# An antibody Fv against a Bacillus DUF2691 protein

The starting design was an antibody Fv that sat against a DUF2691 domain-containing protein from Bacillus, mainly through its heavy-chain loops. The target sequence may represent just one domain. All structures and binding outcomes here were computed, not measured.

Target: MRRGVSFEIPNRSGCFLSDVLKPIRISDYDWLLDGCEWYIVQHERLTDEELFPGDQNVVEGEALQTRLANTSYTIFADMKAFPKNQHPEQIETYGEFIKSDCRLVVLIADSCYASIYCKDQKQIGLLYRNAKACGFGHVEYITDENDARTGMHV

Starting design: VH: EVQLVESGGDLVKPGGSLKLSCAASGFTVRKHYMSWVRQTPDKRLEWVATIRKGSSSAYYPDTVKGRFTISRDNAKNTLYLQMSSLKSEDTAMYYCTRMKYLPTEKSPDLYYWGQGTSVTVSS VL: NIMMTQSPSSLAVSAGEKVTMNCKSSQSLVEPFNGENSLAWYQQKPGQSPKLLIYWASTRASGVPDRFTGSGSGTDFTLTISSVQTEDLAVYYCHQNIIGTPSTFGGGTKLEIK

Predicted structure:
Amino acid sequence: MRRGVSFEIPNRSGCFLSDVLKPIRISDYDWLLDGCEWYIVQHERLTDEELFPGDQNVVEGEALQTRLANTSYTIFADMKAFPKNQHPEQIETYGEFIKSDCRLVVLIADSCYASIYCKDQKQIGLLYRNAKACGFGHVEYITDENDARTGMHV
Amino acid sequence: EVQLVESGGDLVKPGGSLKLSCAASGFTVRKHYMSWVRQTPDKRLEWVATIRKGSSSAYYPDTVKGRFTISRDNAKNTLYLQMSSLKSEDTAMYYCTRMKYLPTEKSPDLYYWGQGTSVTVSS
Amino acid sequence: NIMMTQSPSSLAVSAGEKVTMNCKSSQSLVEPFNGENSLAWYQQKPGQSPKLLIYWASTRASGVPDRFTGSGSGTDFTLTISSVQTEDLAVYYCHQNIIGTPSTFGGGTKLEIK
């Protein structure tokens, strides 16, 4: 059973979160953000302005989509998509993810390492092909057999 | 004024456990990367643990992974290091530090160190 | 892990003399994003905790005298004290904190004043 996709994004500024999520209708969800470290880049310089505060917060998909259009540098991202008009609650394990209403988990660590967990098998295939088309490194499926992750957070 | 005050160092036997504390003032612990660094009797410095700002994610060198746990209590503005299965090579002065994770133009910042707390692991 | 090698392990000089000490890393310390060297120098005086002297290889921390100069890039770094003062008696450590790797320190250079 496929759980998601893992890959490596370039270690530089850009709009890679928008690129990664191209197959996803970001605006259809409310997003739980927690522990993100991601900064606006202006004039080729890292600023002190974050895309969103690092504190746990729920943002509308439209607002997230708009902010992801900014050039940024992402060190850590923890983004969980929930159907609109629900009360998103934090998810700690893959088992909790499966039992919850959460549809998608996006994790980025150390500026490069991306993991996307998704419940929809067709959507997993689209995310895989999109990552390949973007030229990201080491694009692989995450499966029940190869997933060594113990927590659904960064 | 930033201050870090370590406590909890003691003499313990091999295999024992100990919990170190670091009381912080002048800043909010949750908003910074916080680390433990130890200095062994031969004066070498060794990084021991880091907890990510705004997160419970923690990082350890192989020498202590599985035996040590860094944590914090945001309400008390205090950092902890839980040590178990202690070995003689864990004998050191343990320092609490606030480390800047990523240099930016506006953050030429400063590594703050406490005064240390002494741990001796001896039969 | 990135190994940090300092030399010499110790030296003794007279006050007013110039001192140079070296730090070599087993891998480049240049951060890919911003081109800065993630290399710091610490001073530890007898009986005290380490204090930050230099960060980003060459930037002095607040309150550090101009006689302390950091230089170098990539894998080779130098701390220079242009005119040593008696209060500079200390052990000096280099330290790297590259994103995504365990932080490591050099073994230290002990500076004594004759």

Numbering runs sequentially along each chain, and residues marked heavy or light belong to the antibody.

In CDR-H2, heavy R52 formed a salt bridge with target E37, hydrogen-bonded to the backbone of target G35 and V154, and rested against target F76. Heavy K53 lay along E37 and hydrogen-bonded to target Y39, while heavy S55 and S57 bonded to the V154 backbone. In CDR-H1, heavy Y33 hydrogen-bonded to E37 and heavy R30 paired with target D55. Heavy Y101 and T104 touched target I75 and L46, respectively, and light F33 leaned on target L46 and Y73.

## The heavy loops around target E37 and L46

The first mutant, R to E at heavy position 52 in CDR-H2, was predicted to bind far more weakly than the starting design. The model could not place it reliably, so its contacts were unknown. Presumably glutamate both forfeited the arginine's hydrogen bonds and brought a negative charge toward target E37.

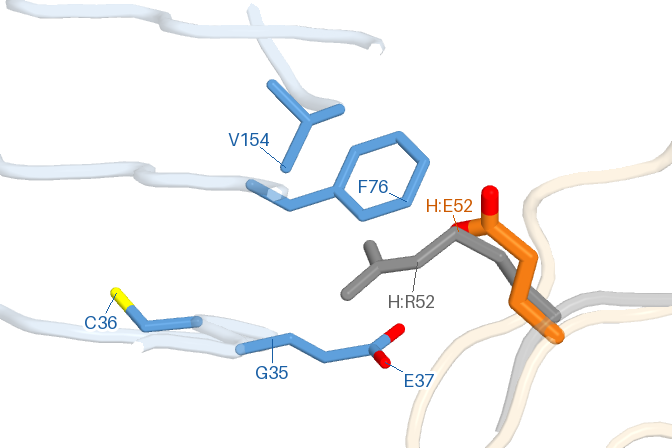
Heavy R52E laid onto the earlier design's pose near target G35, E37, F76 and V154, with the old side chain gray, the new one orange and target residues blue. These views use one predicted model apiece and draw its polar contacts as dashes; a bond that most other predictions lack is treated as absent in the text.

Next to the starting design, E to Y at heavy position 105 in CDR-H3 was predicted to bind better. The glutamate had made no lasting contact, whereas the tyrosine settled against target L46, which heavy T104 no longer touched. Heavy R30 also gained a salt bridge with target D34. An aromatic ring probably suited the leucine better than a carboxylate did, and this became the best design so far.

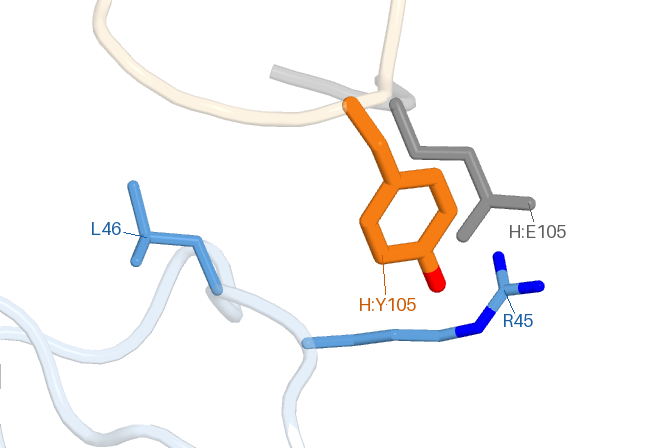
Heavy E105Y beside target R45 and L46.

R to E at heavy position 52, repeated on this new background, scored far below the best design so far in predicted binding. Again no dependable pose emerged. The added tyrosine evidently could not make up for losing the arginine's links to target G35, E37, F76 and V154.

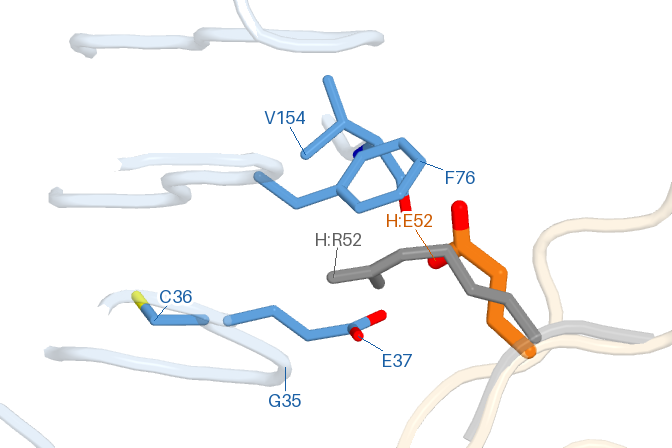
Heavy R52E laid onto the earlier design's pose, with target G35, C36, E37, F76 and V154.

In simulations, a mutant combining Y to R at heavy position 33 with R to K at heavy position 52 was predicted to bind far less favorably. Both original residues had engaged target E37, and two positive side chains might have seemed a good match for it. Yet the complex had no trustworthy arrangement, and this mutant alone could not apportion the blame.

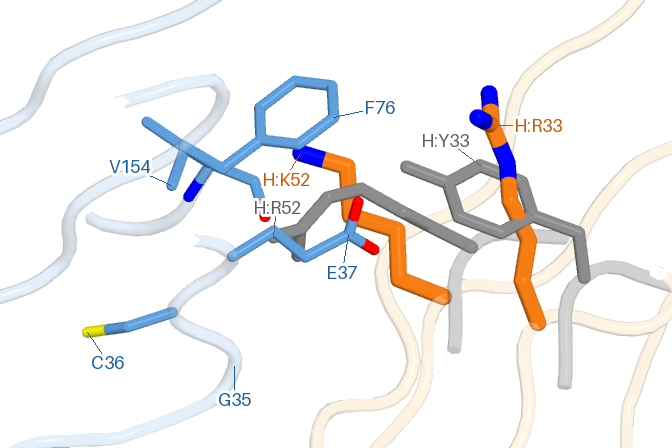
Heavy R52K and Y33R, with target G35, C36, E37, F76 and V154.

P to G at heavy position 103 in CDR-H3 made the Fv a better predicted binder. The proline had rested on target Y39, and the glycine only grazed E37 and Y39. However, the neighboring heavy T104 gained a backbone hydrogen bond to E37, while heavy K53 and S55 came against target G35 and H153, respectively. Removing the proline ring may have freed the loop to seat itself better. The glycine was carried forward.

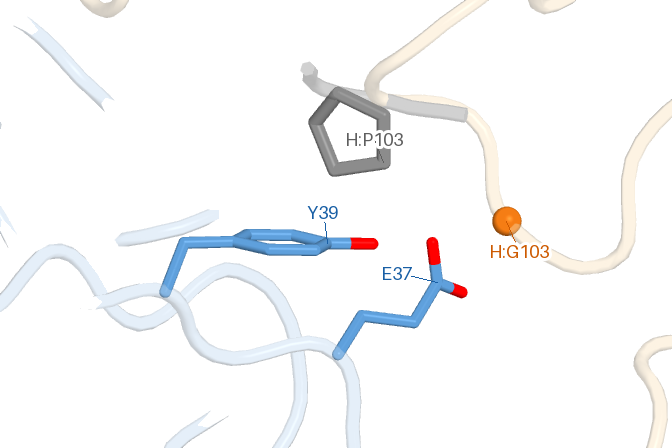
Heavy P103G near target E37 and Y39, with the old binder laid onto the new pose.

## CDR-H2 beside target G35

On its own, R to K at heavy position 52 performed far worse in the predictions than the best design so far. Lysine kept the positive charge, but the mutant could not be placed with any certainty. Charge alone therefore seemed insufficient. Arginine's flat guanidinium group can donate hydrogen bonds in several directions, probably serving target E37 and the G35 and V154 backbone at once, which lysine's shorter side chain and single amino group could hardly match.

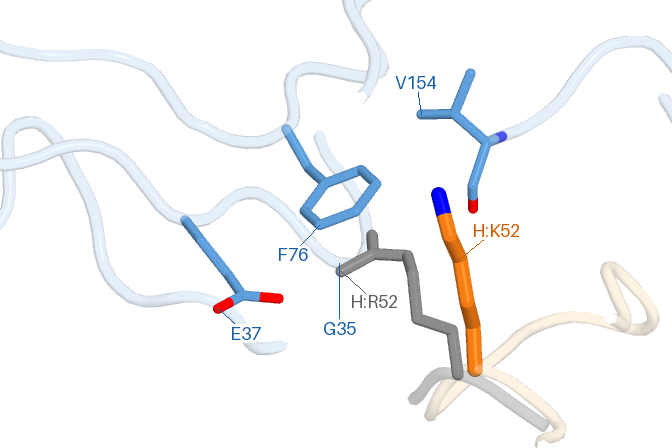
Heavy R52K laid onto the earlier design's pose, with target G35, E37, F76 and V154.

Introducing G to D at heavy position 54 was predicted to weaken binding greatly. The glycine had only brushed target D34 and G35. The pose shifted, and the aspartate lay against the target's own G54, close to the like charges of target E50 and D55. New contacts appeared, including a salt bridge from heavy K53 to E50, but heavy R30 lost its bonds to target D34 and Q56. Charge repulsion was a likely cause, perhaps compounded by the loss of glycine's flexibility.

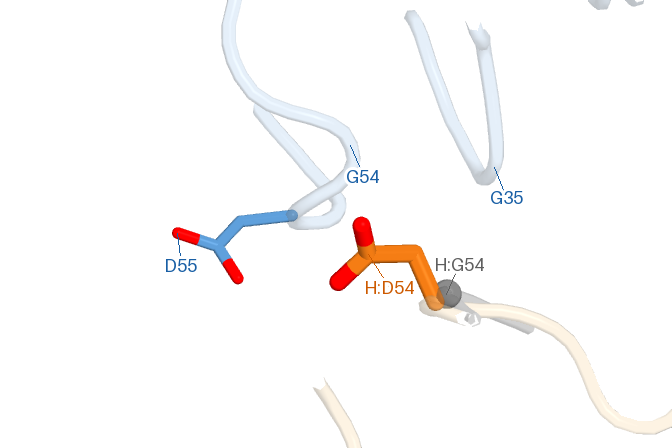
Heavy G54D near target G35, G54 and D55, with the old binder laid onto the new pose.

The mutant with K to W at heavy position 53 was expected to bind worse than the best design so far. Tryptophan kept the lysine's contacts with target G35 and E37, reached target G54 and hydrogen-bonded to E37. Elsewhere, though, heavy R30 lost target Q56, heavy S57 came off V154 and heavy Y105 came off D48. The bulky ring may have disturbed the wider fit, and it removed a positive charge from an acidic neighborhood.

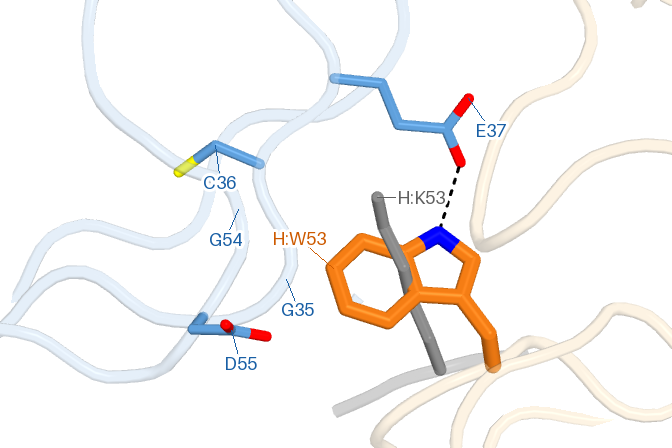
Heavy K53W among target G35, C36, E37, G54 and D55.

## CDR-L1 and the heavy loops across the site

N to Q at light position 34 in CDR-L1 scored above the best design so far in predicted binding. The asparagine had no consistent partner, while glutamine, one methylene longer, reached target L46 and Y73. Light F33 gained contacts with target R12 and S13, and heavy K106 formed a salt bridge with target D48 as heavy Y105 left that residue. Extra reach toward the hydrophobic patch plausibly explained the gain, and the glutamine was kept.

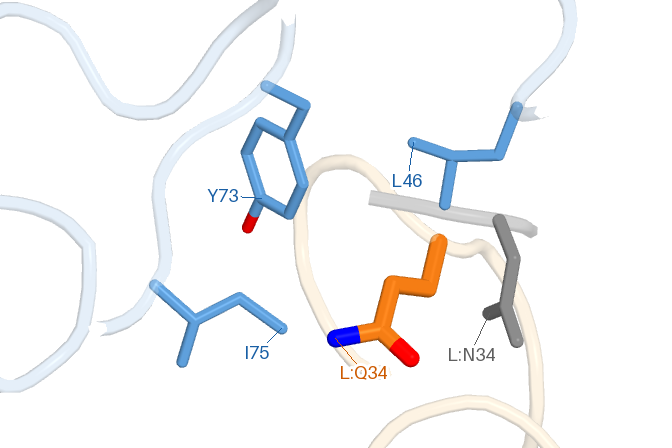
Light N34Q beside target L46, Y73 and I75.

The mutant with R to Y at heavy position 52 together with G to N at heavy position 54 was computed to bind far less favorably. No credible pose was found. Tyrosine could not supply the arginine's salt bridge to target E37, consistent with the earlier replacements. The effect of putting asparagine in place of a glycine that had just skimmed target D34 could not be separated out.

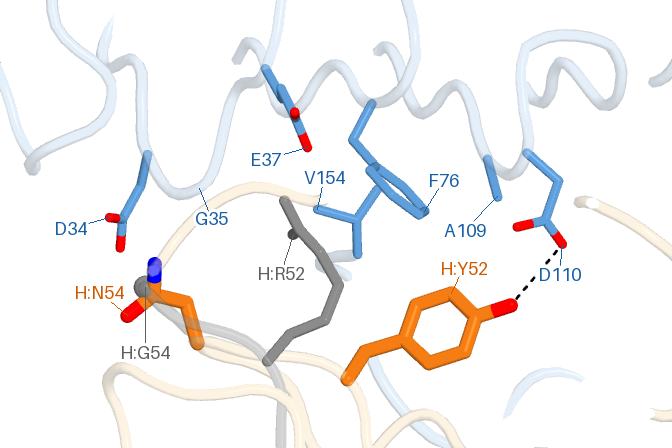
Heavy R52Y and G54N, with target D34, G35, E37, F76, A109, D110 and V154.

S to Y at heavy position 56 in CDR-H2 made the Fv a poorer predicted binder. The serine had scarcely met target H153, whereas the tyrosine lay against both H153 and target E92. Heavy S55 gained a hydrogen bond to the target V154 backbone, and heavy K53 lost its contact with target G35. These changes did not clearly explain the result, but touching more of the target was no guarantee of improvement.

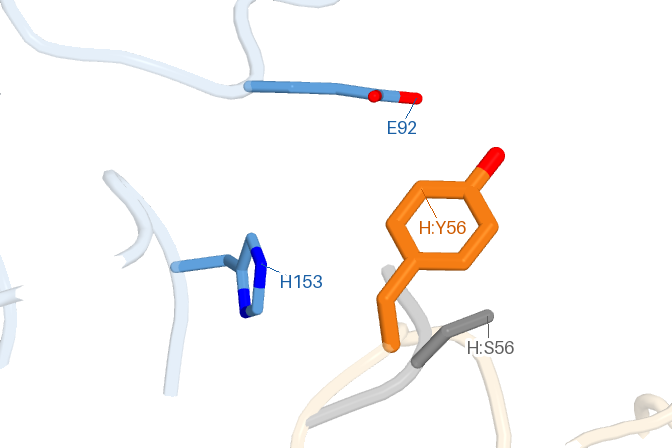
Heavy S56Y beside target E92 and H153.

Y to E at heavy position 105, which restored the original residue, fared worse in the calculations than the best design so far. The tyrosine had by then been resting on both target Y39 and L46, and the glutamate held neither. Heavy T104 lost its backbone bond to target E37, and heavy R30 and K53 also lost contacts, although heavy S55 and S56 gained hydrogen bonds. This supported the idea that the ring helped anchor CDR-H3.

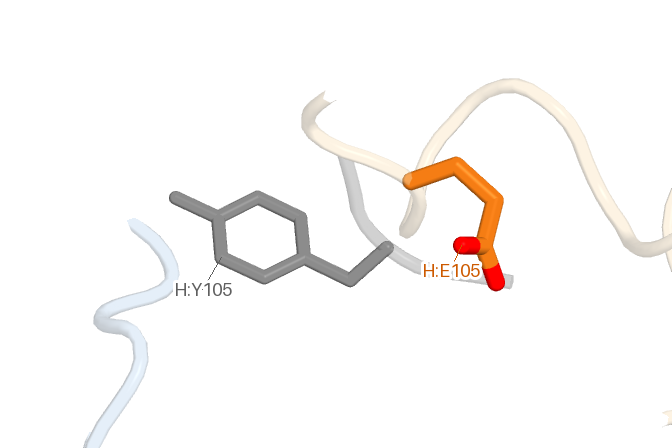
Heavy Y105E, with the old binder laid onto the new pose and no target residue close enough to be drawn.

With S to G at heavy position 55 in CDR-H2, binding was predicted to weaken. The serine had hydrogen-bonded to target D34, while glycine made only glancing contact with D34 and H153. Light P32 also came away from target N11. A small hydroxyl is a natural partner for a carboxylate, and its loss probably accounted for the decline.

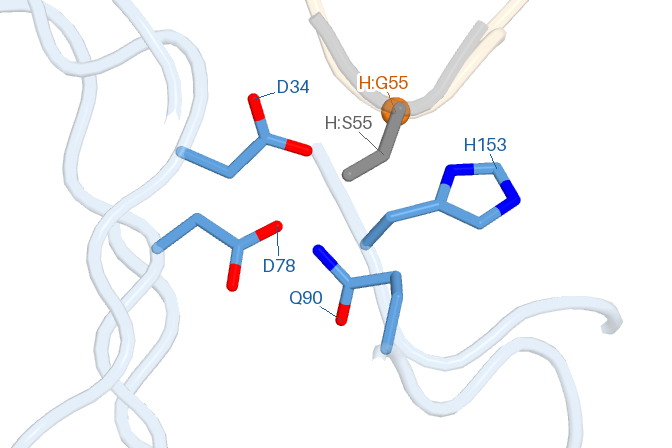
Heavy S55G near target D34, D78, Q90 and H153.

## Paired positions near target E37, D110 and Y73

The mutant carrying R to K at heavy position 52 and G to R at heavy position 103 was predicted to bind far worse. The glycine had been at the fringe of target E37, but an arginine there did not rescue the complex, which had no reliable pose. Since lysine at heavy 52 had done the same alone, little could be concluded about heavy 103.

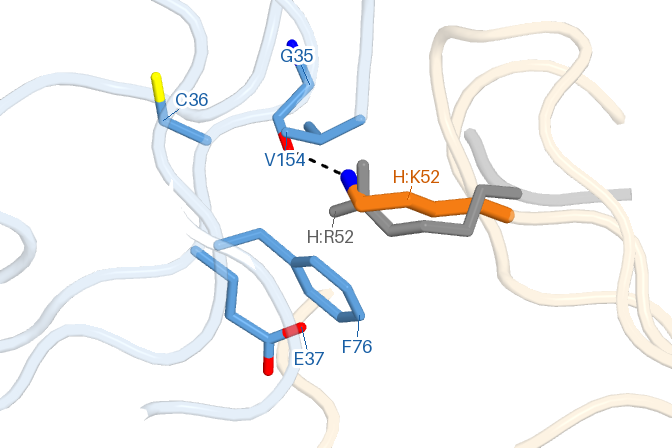
Heavy R52K from this double mutant, with target G35, C36, E37, F76 and V154.

S to W at heavy position 57, with G to K at light position 100 in CDR-L3, scored far below the best design so far in predicted binding. The serine had hydrogen-bonded to target H153 and nestled against V154, whereas tryptophan lay on target F76 and A109. The lysine, like the glycine before it, made only marginal contact around target D110. The pose moved, heavy R30 lost target D34 and Q56, and heavy R52 no longer rested against V154. Crowding was a plausible cause, though neither mutation was tested alone.

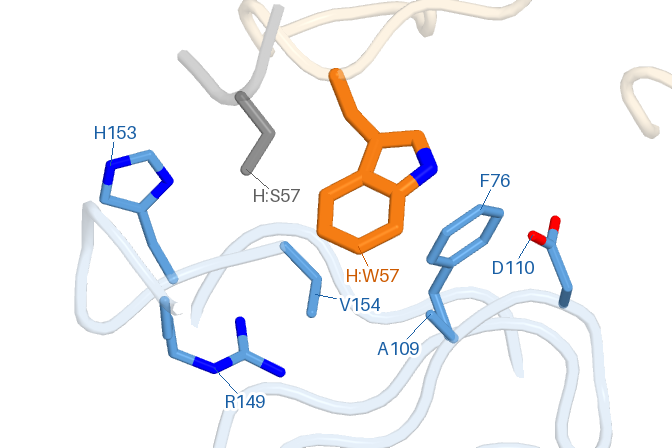
Heavy S57W from this double mutant, with target F76, A109, D110, R149, H153 and V154.

The mutant combining Y to T at heavy position 33 with Q to L at light position 34 was predicted to bind more favorably than the best design so far. Threonine gave up the tyrosine's hydrogen bond and close contact with target E37, while leucine kept the glutamine's contacts with target L46 and Y73. A nonpolar side chain may have suited that patch better, but the contacts did not explain the gain, and neither mutation could be credited alone. Both were kept.

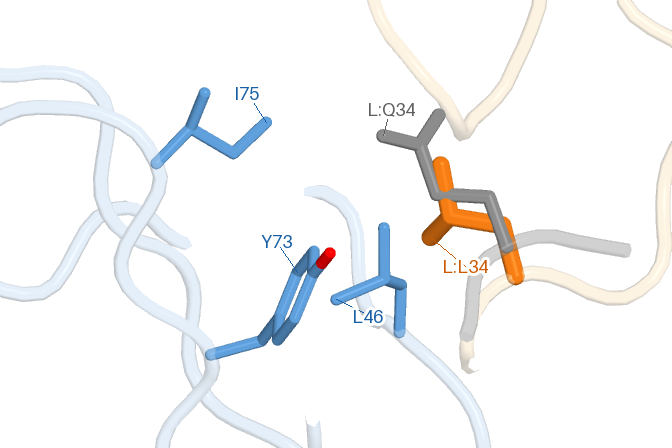
Light Q34L from this double mutant, beside target L46, Y73 and I75.

## The assembled interface

That mutant was the best design overall, with a confidently modelled interface and far better predicted binding than the start. It carried heavy Y33T, P103G and E105Y, plus light N34L, reached by way of glutamine.

Final design: VH: EVQLVESGGDLVKPGGSLKLSCAASGFTVRKHTMSWVRQTPDKRLEWVATIRKGSSSAYYPDTVKGRFTISRDNAKNTLYLQMSSLKSEDTAMYYCTRMKYLGTYKSPDLYYWGQGTSVTVSS VL: NIMMTQSPSSLAVSAGEKVTMNCKSSQSLVEPFLGENSLAWYQQKPGQSPKLLIYWASTRASGVPDRFTGSGSGTDFTLTISSVQTEDLAVYYCHQNIIGTPSTFGGGTKLEIK

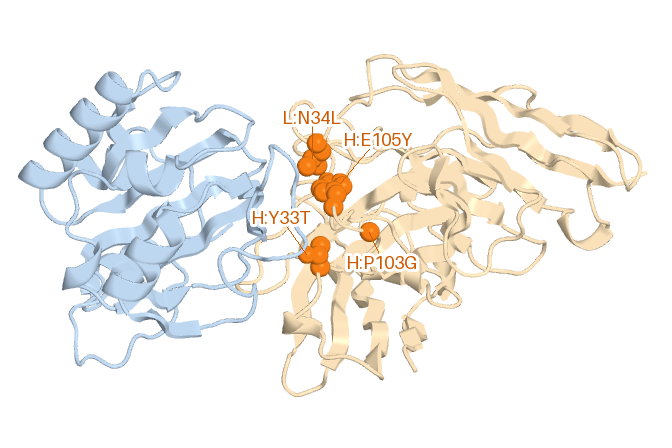
The whole final complex, with the target pale blue, the binder pale orange and the side chains that differ from the start as orange spheres.

## What the target favored

Above all, the predictions favored arginine at heavy 52, linking target E37 to the G35 and V154 backbone. Every mutant that replaced it, even with lysine, lost a reliable pose. Around it they favored lysine at heavy 53, glycine at heavy 54 and serines at heavy 55 to 57. In the final model, heavy S55 hydrogen-bonded to target D34, D78 and Q90, heavy S57 held H153 and V154, and heavy R30 paired with D34.

At the hydrophobic patch around target L46 and Y73, the predictions favored tyrosine at heavy 105 and a side chain at light 34 able to reach the surface, either glutamine or leucine, alongside light F33. Glycine was preferred to proline at heavy 103, and the tyrosine at heavy 33 was dispensable, at least with leucine at light 34. The predictions argued against acidic residues at heavy 52, 54 and 105, against removing the hydroxyl at heavy 55, and against bulky aromatic substitutions in CDR-H2, even where they added contacts.